# Designing an antibody Fv against ribosomal protein bL27

The target is large ribosomal subunit protein bL27 from Candidatus Roizmanbacteria, possibly a single domain of it.

Target sequence: MAHTKSQKAAKGNKDSQSKRLGIKLYGGETARAGNVIVRQRGMTFKSGVGTYLSKDYTLHAEVDGEVQYITKRGRKYVTVSTPK

Starting Fv, numbered sequentially along each chain: VH: EVQLQESGPSLVKPSQTLSLTCSVTGDSVDNDMWSWIRKFPGNKLEYMGYIFPGGFLAYHPSLKSRISITRDTSKNQHYLQLSSVTTEDTATYYCANGPLHYWGEGTLVTVSA VL: DIVLTQSPATLSVTPGDSVSLSCRASQSIGSKLHWYQQKSHESPRLLIKYATTLMSGIPSRFSGSGSGTDFTLSINSVETEDFGMYFCQQLYDESFTFGGGTKLEIK

The predicted pose of the binder on its target:
């Protein structure tokens, strides 16, 4: 965060977000165990099979496989599994 | 099998808003990324943007001031609106699912006075 | 924006020839590159996802290789149904830029 001097007259970003929020791996993309799939501030996406949440709600692949975004009973999940 | 079909006007006047509908069967528009792509005369493809569950959106930077992608889950459709069109917006418009595995047939939109 | 440069612009071959199509990225994109085929009057068809993964239903004569900035689509023994346009696409950033295309045509 101390290295925000790259901008010309602009104020440095106070947000120290070196990890921008959002989708990092899309549906159909291959993940390796440990990969970040979604960075979020809450549980917009819940952990499904083959994924886990970290303390900051980031979703990670638990196993190698293909990422899927699914909805069950109105709740959104991310899964990682062997491609069909 | 996912199937997509574009619909909307084939002729739009300059300065008007282009509005297109993508009708989807075989999957829910609330399950994944749903995209719009266009192909200009001369075989140039441009990715326009997507809508994704959870309020995530992305638009091509050159279109950001004029584009809107929305969805209606009850009709299983997603929509493209492109405002202030010019003749340079004449193209074949495609909708596609998230990994761009399934594409619609495309619809030619001509912008002409 | 990430620029994808495809070469050659046109490739004229006889059925049975083996060919390679090039796609170069203006910066490293890892393996986040798709290859598409588009025949006349058809929608694009995804051939190869993420540089090397052949899509289900695509003939095994197609293969993809490369990472970083230099990517190749190979067709081993071109068949008559293979003629058409070929596009690469980066999926590294959200602009999802396409290359300008290579036309594969009969000699």
């Amino acid at each position: 965060m101390a290295h925000t001097k790259s901008q010309k007259a602009a104020k440095g970003n106070k947000d120290s977000q070196s990890k921008r929020l959002g989708i990092k791996l899309y549906g159909g993309e291959t993940a390796r165990a440990g990969n970040v799939i979604v960075r979020q501030r809450g549980m917009t996406f819940k952990s499904g099979v083959g994924t886990y949440l970290s303390k900051d709600y980031t979703l990670h692949a638990e196993v190698d496989g293909e990422v899927q975004y699914i909805t069950k009973r109105g709740r959104k999940y991310v899964t990682v599994s062997t491609p069909k | 099998e996912v199937q997509l079909q574009e619909s909307g006007p084939s002729l739009v006047k300059p300065s008007q808003t282009l509005s297109l509908t993508c009708s989807v069967t075989g999957d829910s528009v609330d399950n994944d990324m749903w995209s719009w792509i266009r192909k200009f005369p001369g075989n140039k493809l441009e990715y326009m943007g997507y809508i994704f569950p959870g309020g995530f959106l992305a638009y091509h930077p050159s279109l950001k001031s004029r584009i809107s992608i929305t969805r209606d889950t009850s009709k299983n459709q997603h929509y493209l609106q492109l405002s202030s069109v010019t003749t340079e917006d004449t193209a074949t418009y495609y909708c596609a699912n998230g990994p761009l595995h399934y594409w619609g047939e495309g619809t030619l939109v001509t912008v002409s006075a | 924006d990430i620029v994808l440069t495809q070469s050659p612009a046109t490739l004229s071959v006889t059925p049975g020839d083996s060919v390679s199509l090039s796609c170069r990225a203006s910066q490293s994109i890892g393996s986040k590159l798709h290859w598409y085929q588009q025949k006349s009057h058809e929608s694009p068809r995804l051939l190869i996802k993420y540089a090397t993964t052949l899509m289900s239903g695509i003939p095994s004569r197609f293969s993809g290789s490369g990472s970083g900035t230099d990517f190749t689509l190979s067709i081993n023994s071109v068949e008559t149904e293979d003629f058409g346009m070929y596009f690469c696409q980066q999926l590294y950033d959200e602009s999802f830029t396409f290359g300008g295309g290579t036309k594969l045509e009969i000699k």

Every structure and binding outcome here comes from computer prediction, and none is measured.

## 1. A glycine in CDR-H2

What happens when heavy-chain Gly55Glu adds a charged side chain to this loop? Predicted binding is improved, and the mutant becomes the working design. Neither the glycine nor the glutamate touches the target steadily. The binder shifts position, losing the salt bridge from heavy-chain Asp30 to target Lys76 and the hydrogen bond from heavy-chain Asn31 to target Thr71. These contacts do not explain the gain, though replacing a flexible glycine may alter the loop's shape.

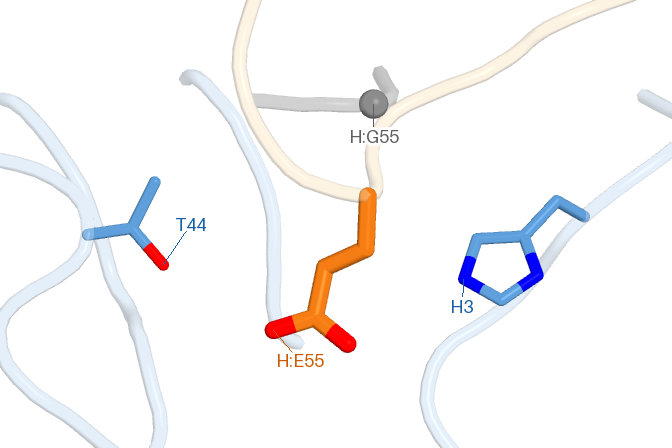
Heavy-chain Gly55Glu near target His3 and Thr44, with the old side chain gray, the new one orange and target residues blue. In every panel, a dashed line is a polar contact in that particular model; the discussion ignores those that don't recur across predictions.

## 2. Valine at heavy-chain 52

Can valine stand in for an aromatic ring in CDR-H2, as in heavy-chain Phe52Val? The predicted loss is large, and the working design stays as it is. Phe52 rests against target Ile23, Phe45 and Tyr69, whereas the mutant cannot be placed reliably on the target. Valine is hydrophobic too, but probably too short to span this patch.

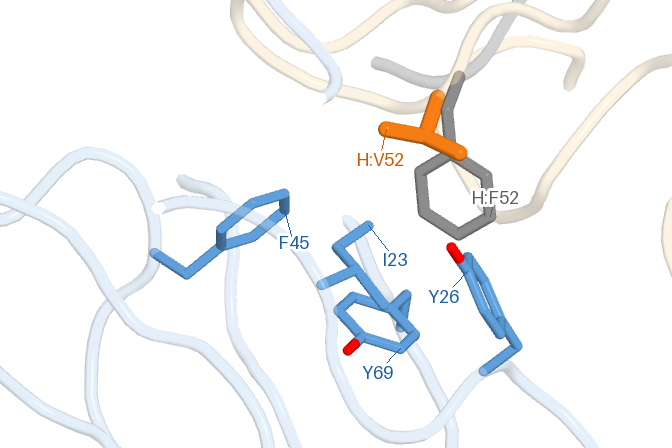
Heavy-chain Phe52Val with target Ile23, Tyr26, Phe45 and Tyr69.

## 3. CDR-H2 and CDR-L2 together

How does the design fare with heavy-chain Pro53Phe + Gly54Ser + light-chain Tyr50Ile? It scores far below the working design and is set aside. Beforehand, heavy-chain Pro53 lies against target Phe45 and Lys76, heavy-chain Gly54 grazes target Thr44, and light-chain Tyr50 covers target Gly28 and Glu29. Afterwards, no dependable binding position emerges. Serine may strain the loop, or isoleucine may fit poorly where a flat ring lay, but the three replacements cannot be judged separately.

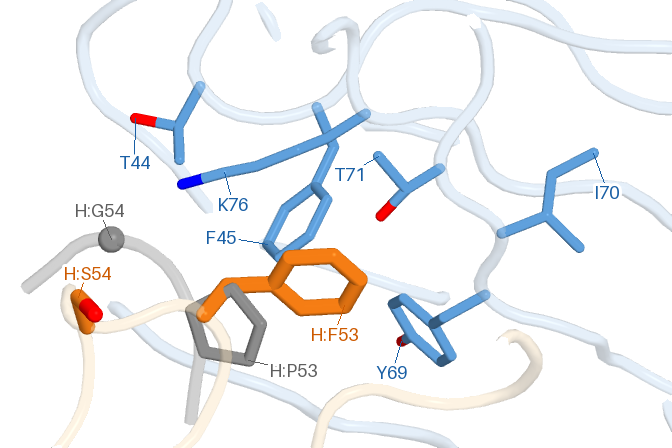
Heavy-chain Pro53Phe + Gly54Ser with target Thr44, Phe45, Tyr69, Ile70, Thr71 and Lys76.

## 4. Heavy-chain 50 and light-chain 91

What follows from heavy-chain Tyr50Asp in CDR-H2 + light-chain Leu91Val in CDR-L3? The modelled interface deteriorates sharply, so neither is kept. Heavy-chain Tyr50 both presses against target Tyr26 and hydrogen-bonds to it, while light-chain Leu91 has no lasting target contact. The mutant's placement is too uncertain to read. Exchanging a ring for a short, charged group beside target Tyr26 is the likelier cause, although the valine could contribute.

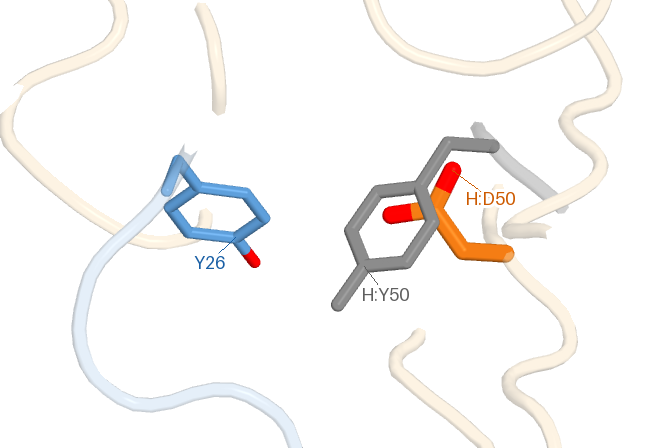
Heavy-chain Tyr50Asp with target Tyr26.

## 5. Two heavy-chain prolines

And if heavy-chain Pro53Phe + Pro99Val replaces prolines in CDR-H2 and CDR-H3? The result is a predicted gain, and both enter the working design. Phe53 keeps the proline's contacts with target Phe45 and Lys76, reaches target Tyr69, and forms a backbone hydrogen bond with target Lys76. Heavy-chain position 99 trades target Gly27 for Tyr26. As the binder resettles, heavy-chain Glu55 meets target Thr44, and light-chain Lys32 nestles against target Glu29.

Both new side chains plausibly cover more nonpolar surface, so the credit is shared. Pro53Phe is evidently tolerated here, which turns suspicion toward its companions in mutant 3.

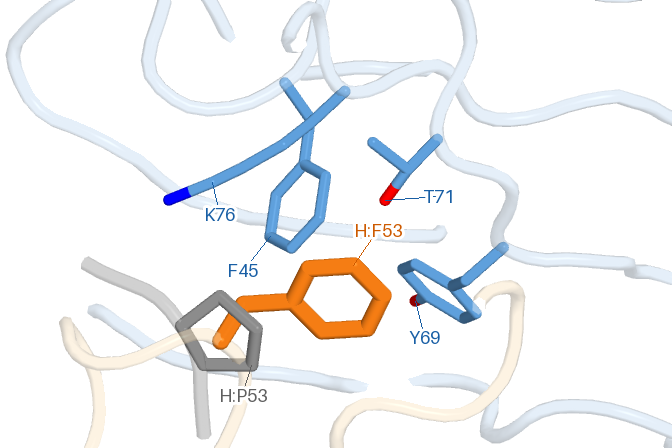
Heavy-chain Pro53Phe, with the old binder overlaid on the new pose, beside target Phe45, Tyr69, Thr71 and Lys76.

## 6. Leucine at heavy-chain 52

Does heavy-chain Phe52Leu, with a longer side chain than valine, behave differently? This mutant is also expected to be a much weaker binder, and Phe52 stays. The ring now touches target Ile23, Tyr26, Phe45 and Tyr69, but with leucine the model finds no trustworthy arrangement. The two single replacements suggest that this site needs the breadth and flatness of a ring as well as hydrophobicity.

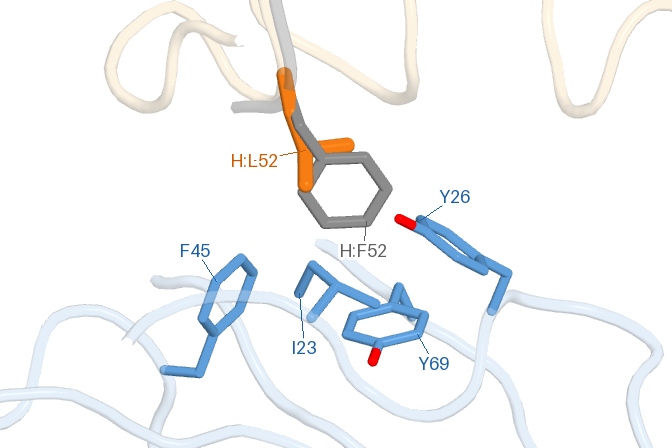
Heavy-chain Phe52Leu with target Ile23, Tyr26, Phe45 and Tyr69.

## 7. Heavy-chain 58 and CDR-L2

What comes of heavy-chain Ala58Ser in CDR-H2 + light-chain Thr52Ser + Met55Glu in CDR-L2? Predicted binding is reduced, and the set is dropped. None of these positions holds a steady target contact before or after, yet heavy-chain Phe52 loses touch with target Tyr26. The effect seems indirect. The new charge is the most drastic chemical change, but it is not tested alone.

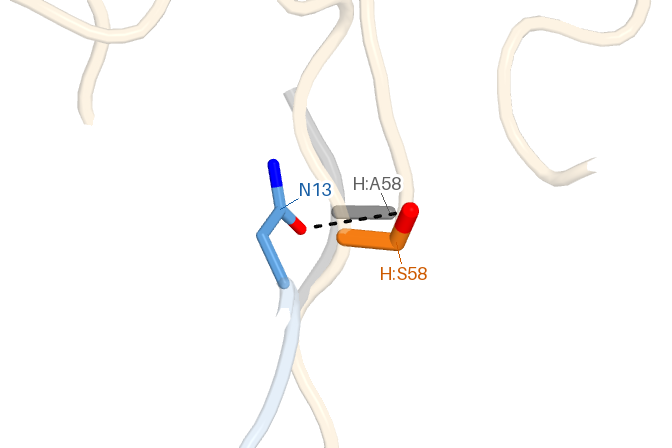
Heavy-chain Ala58Ser near target Asn13.

## 8. Heavy-chain 51 and 53 with light-chain 50

Where does heavy-chain Ile51Asp + Phe53His + light-chain Tyr50Ile lead? It brings a large predicted loss and is not adopted. Heavy-chain Ile51 has no regular target contact, but aspartate could disturb packing within the antibody. Histidine is smaller and more polar than the heavy-chain Phe53 that lies on target Phe45, Tyr69 and Lys76. Isoleucine removes the light-chain ring that covers target Gly28 and Glu29 and hydrogen-bonds to the backbone of target Gly27.

The mutant has no reliable placement. Light-chain Tyr50Ile has now appeared in two steep predicted losses, which is suggestive without isolating it.

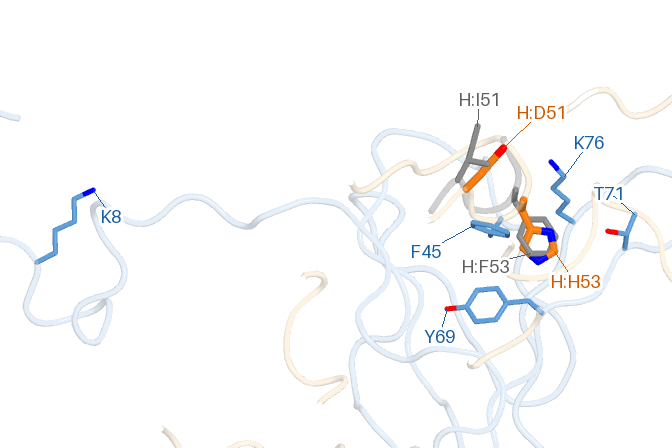
Heavy-chain Phe53His + Ile51Asp with target Lys8, Phe45, Tyr69, Thr71 and Lys76.

## 9. Leucine at light-chain 55

What does light-chain Met55Leu do in CDR-L2? Predicted binding is essentially unchanged, and the working design keeps methionine. Neither side chain engages the target steadily, and the two are similar in size and hydrophobicity, which may be all this position needs.

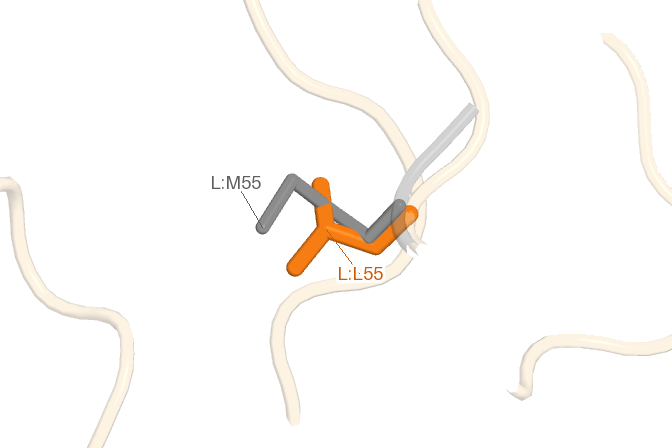
Light-chain Met55Leu, with no target residue close enough to draw.

## 10. An aspartate in CDR-H1

How much does heavy-chain Asp30Ser matter? The mutant scores about level with the working design and is not carried forward. Asp30 leans on target Ile70, while serine makes no lasting contact. Heavy-chain Phe53 picks up target Ile70, and heavy-chain Phe52 lets go of target Tyr26. The aspartate therefore looks dispensable in this pose.

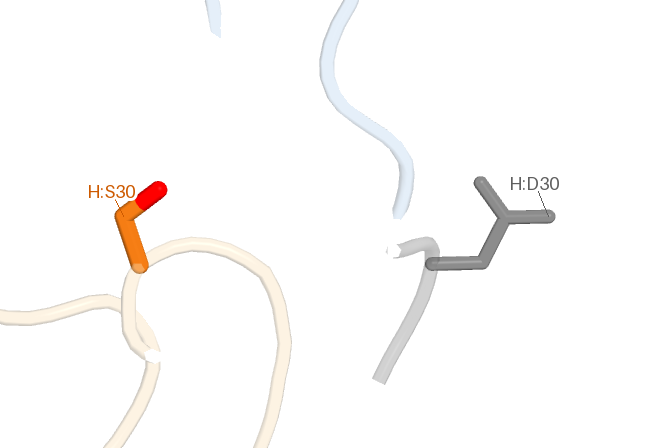
Heavy-chain Asp30Ser, with the old binder overlaid on the new pose and no target residue near enough to show.

## 11. CDR-H3 with light-chain 54

What is the effect of heavy-chain Val99Pro + His101Asp + light-chain Leu54Arg? The modelled interface deteriorates, and the working design stands. Heavy-chain Val99 touches target Tyr26, a contact the restored proline lacks. The other two positions have no steady target partner in either form. The binder also shifts, loosening the fit of light-chain Lys32 against target Glu29 and of light-chain Tyr50 against target Gly28. Losing the valine may matter, but so may the new charges.

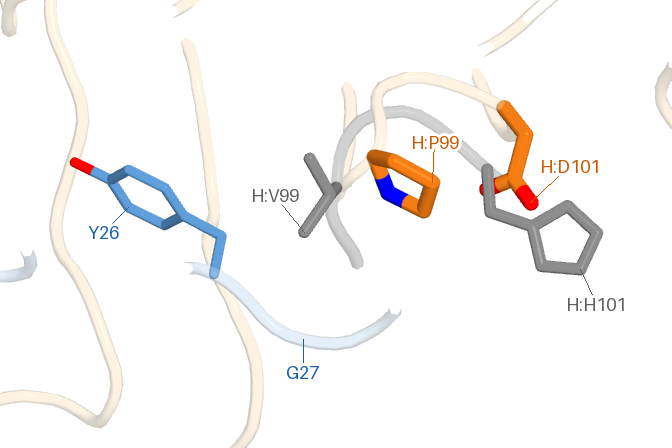
Heavy-chain Val99Pro + His101Asp with target Tyr26 and Gly27.

## 12. CDR-L1 and CDR-L2

Does it matter if light-chain Ile29Val + Thr52Ser trims a methyl group from each loop? There is no clear predicted gain or loss, and neither replacement is retained. Old and new residues alike make no consistent contact with the target. The apparent tolerance of light-chain Ser52 makes it a less likely cause of the predicted loss in mutant 7.

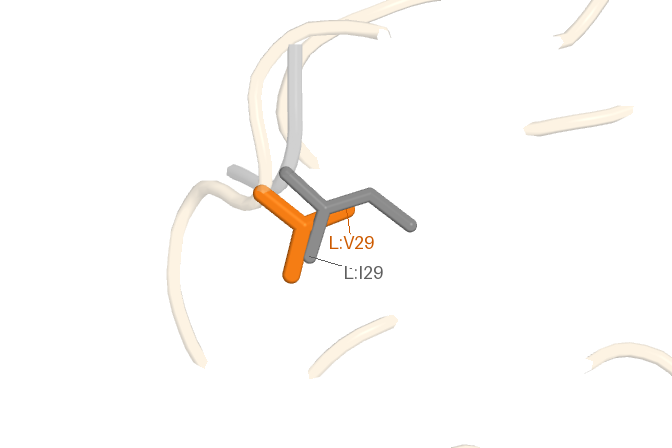
Light-chain Ile29Val, with no target residue in drawing range.

## 13. Heavy-chain 99 and 101

What about heavy-chain Val99Pro + His101Leu, which adds no charge to CDR-H3? The mutant scores below the working design and is discarded. Again heavy-chain position 99 loses target Tyr26, and light-chain Lys32 sits less snugly against target Glu29. Heavy-chain position 101 still has no steady partner. The repeated pattern points toward the valine, although both mutants that restore proline also remove His101.

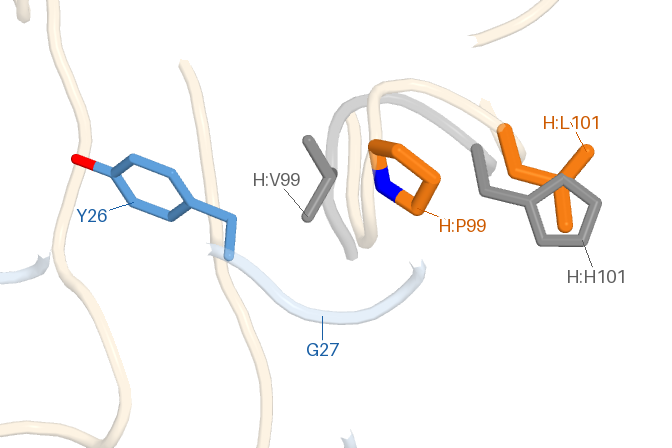
Heavy-chain Val99Pro + His101Leu beside target Tyr26 and Gly27.

## 14. All three heavy-chain loops

How does the interface respond to heavy-chain Met33Leu + Leu57Lys + Leu100Phe? Predicted binding is reduced, so all three are left behind. Leu33 touches target Tyr26 as methionine does, and heavy-chain positions 57 and 100 form no stable target contacts before or after. The binder moves: heavy-chain Asp30 regains its salt bridge to target Lys76, while the ring of heavy-chain Tyr50 no longer rests on target Tyr26. Perhaps the fit around that target tyrosine matters more than the salt bridge, but no single replacement can be blamed.

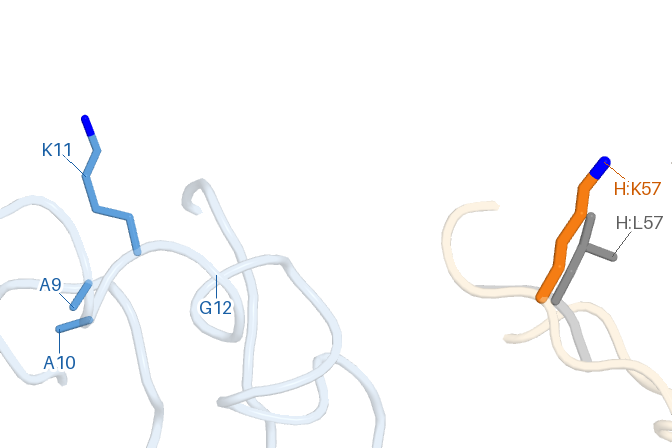
Heavy-chain Leu57Lys near target Ala9, Ala10, Lys11 and Gly12.

## 15. Heavy-chain 58 and 100 with CDR-L3

What happens with heavy-chain Ala58Ser + Leu100Phe + light-chain Tyr92Lys? This mutant is expected to be a stronger binder and becomes the working design. None of the three positions contacts the target steadily, before or after, so the contacts leave the gain unexplained. Both heavy-chain replacements appeared earlier in lower-scoring mutants, which shows how a combination can obscure the behavior of its parts.

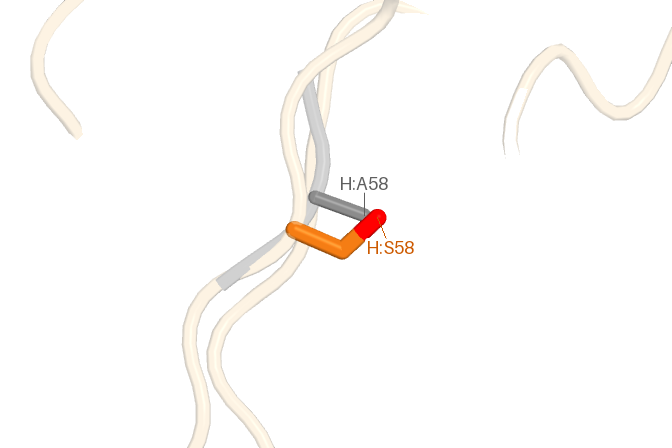
Heavy-chain Ala58Ser, with no target residue close enough to appear.

## 16. A leucine in CDR-L1

What does a bulkier side chain do in light-chain Leu33Phe? The modelled interface improves, and the replacement is kept. Neither leucine nor phenylalanine has a steady target contact. The ring might brace the loop carrying light-chain Lys32, which does meet the target, but the contacts offer no direct evidence for this.

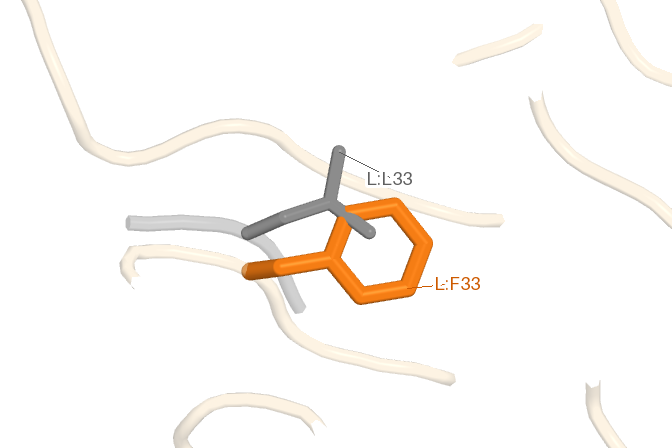
Light-chain Leu33Phe, with no target residue near enough to draw.

## The resulting design

Mutant 16 is the best overall, carrying heavy-chain Pro53Phe + Gly55Glu + Ala58Ser + Pro99Val + Leu100Phe + light-chain Leu33Phe + Tyr92Lys. It scores far above the starting design, though its predicted interface is only moderately confident.

Final sequence: VH: EVQLQESGPSLVKPSQTLSLTCSVTGDSVDNDMWSWIRKFPGNKLEYMGYIFFGEFLSYHPSLKSRISITRDTSKNQHYLQLSSVTTEDTATYYCANGVFHYWGEGTLVTVSA VL: DIVLTQSPATLSVTPGDSVSLSCRASQSIGSKFHWYQQKSHESPRLLIKYATTLMSGIPSRFSGSGSGTDFTLSINSVETEDFGMYFCQQLKDESFTFGGGTKLEIK

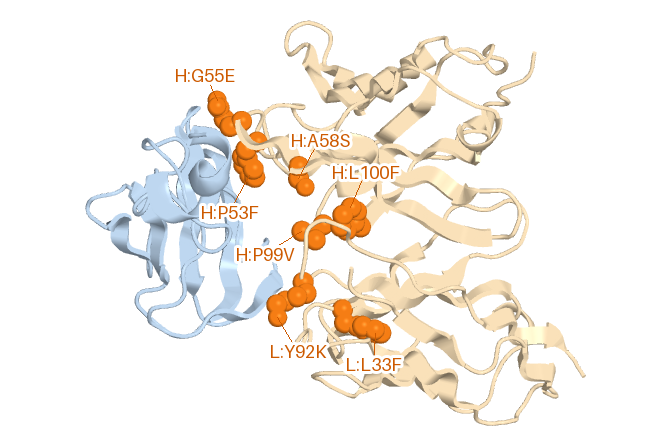
The whole final complex, with the target pale blue, the binder pale orange and side chains that differ from the start as orange spheres.

## What this target wants from a binder

The predictions favor aromatic rings over the target's hydrophobic patch. Heavy-chain Phe52, Phe53 and Phe56 all meet target Phe45, and between them also cover target Ile23 and Tyr69. The evidence is clearest for Phe52.

Around target Tyr26, they favor a largely nonpolar enclosure of heavy-chain Met33, Tyr50 and Val99 and light-chain Phe96, with the tyrosine supplying a hydrogen bond. Nearby, light-chain Tyr50 lays its ring over target Gly28 and Glu29, and light-chain Lys32 offers a positive charge to target Glu29. At the rim, heavy-chain Asn31 again hydrogen-bonds to target Thr71, and heavy-chain Glu55 touches target Thr44. Heavy-chain Lys64 sits near the like-charged target Arg20, an untested liability.

The predictions argue strongly against valine or leucine at heavy-chain 52. On evidence from combinations only, they also disfavor removing Tyr50 from either chain or restoring proline at heavy-chain 99. The salt bridge to target Lys76 appears expendable, while residues without target contacts, such as light-chain Phe33, can still improve predicted binding.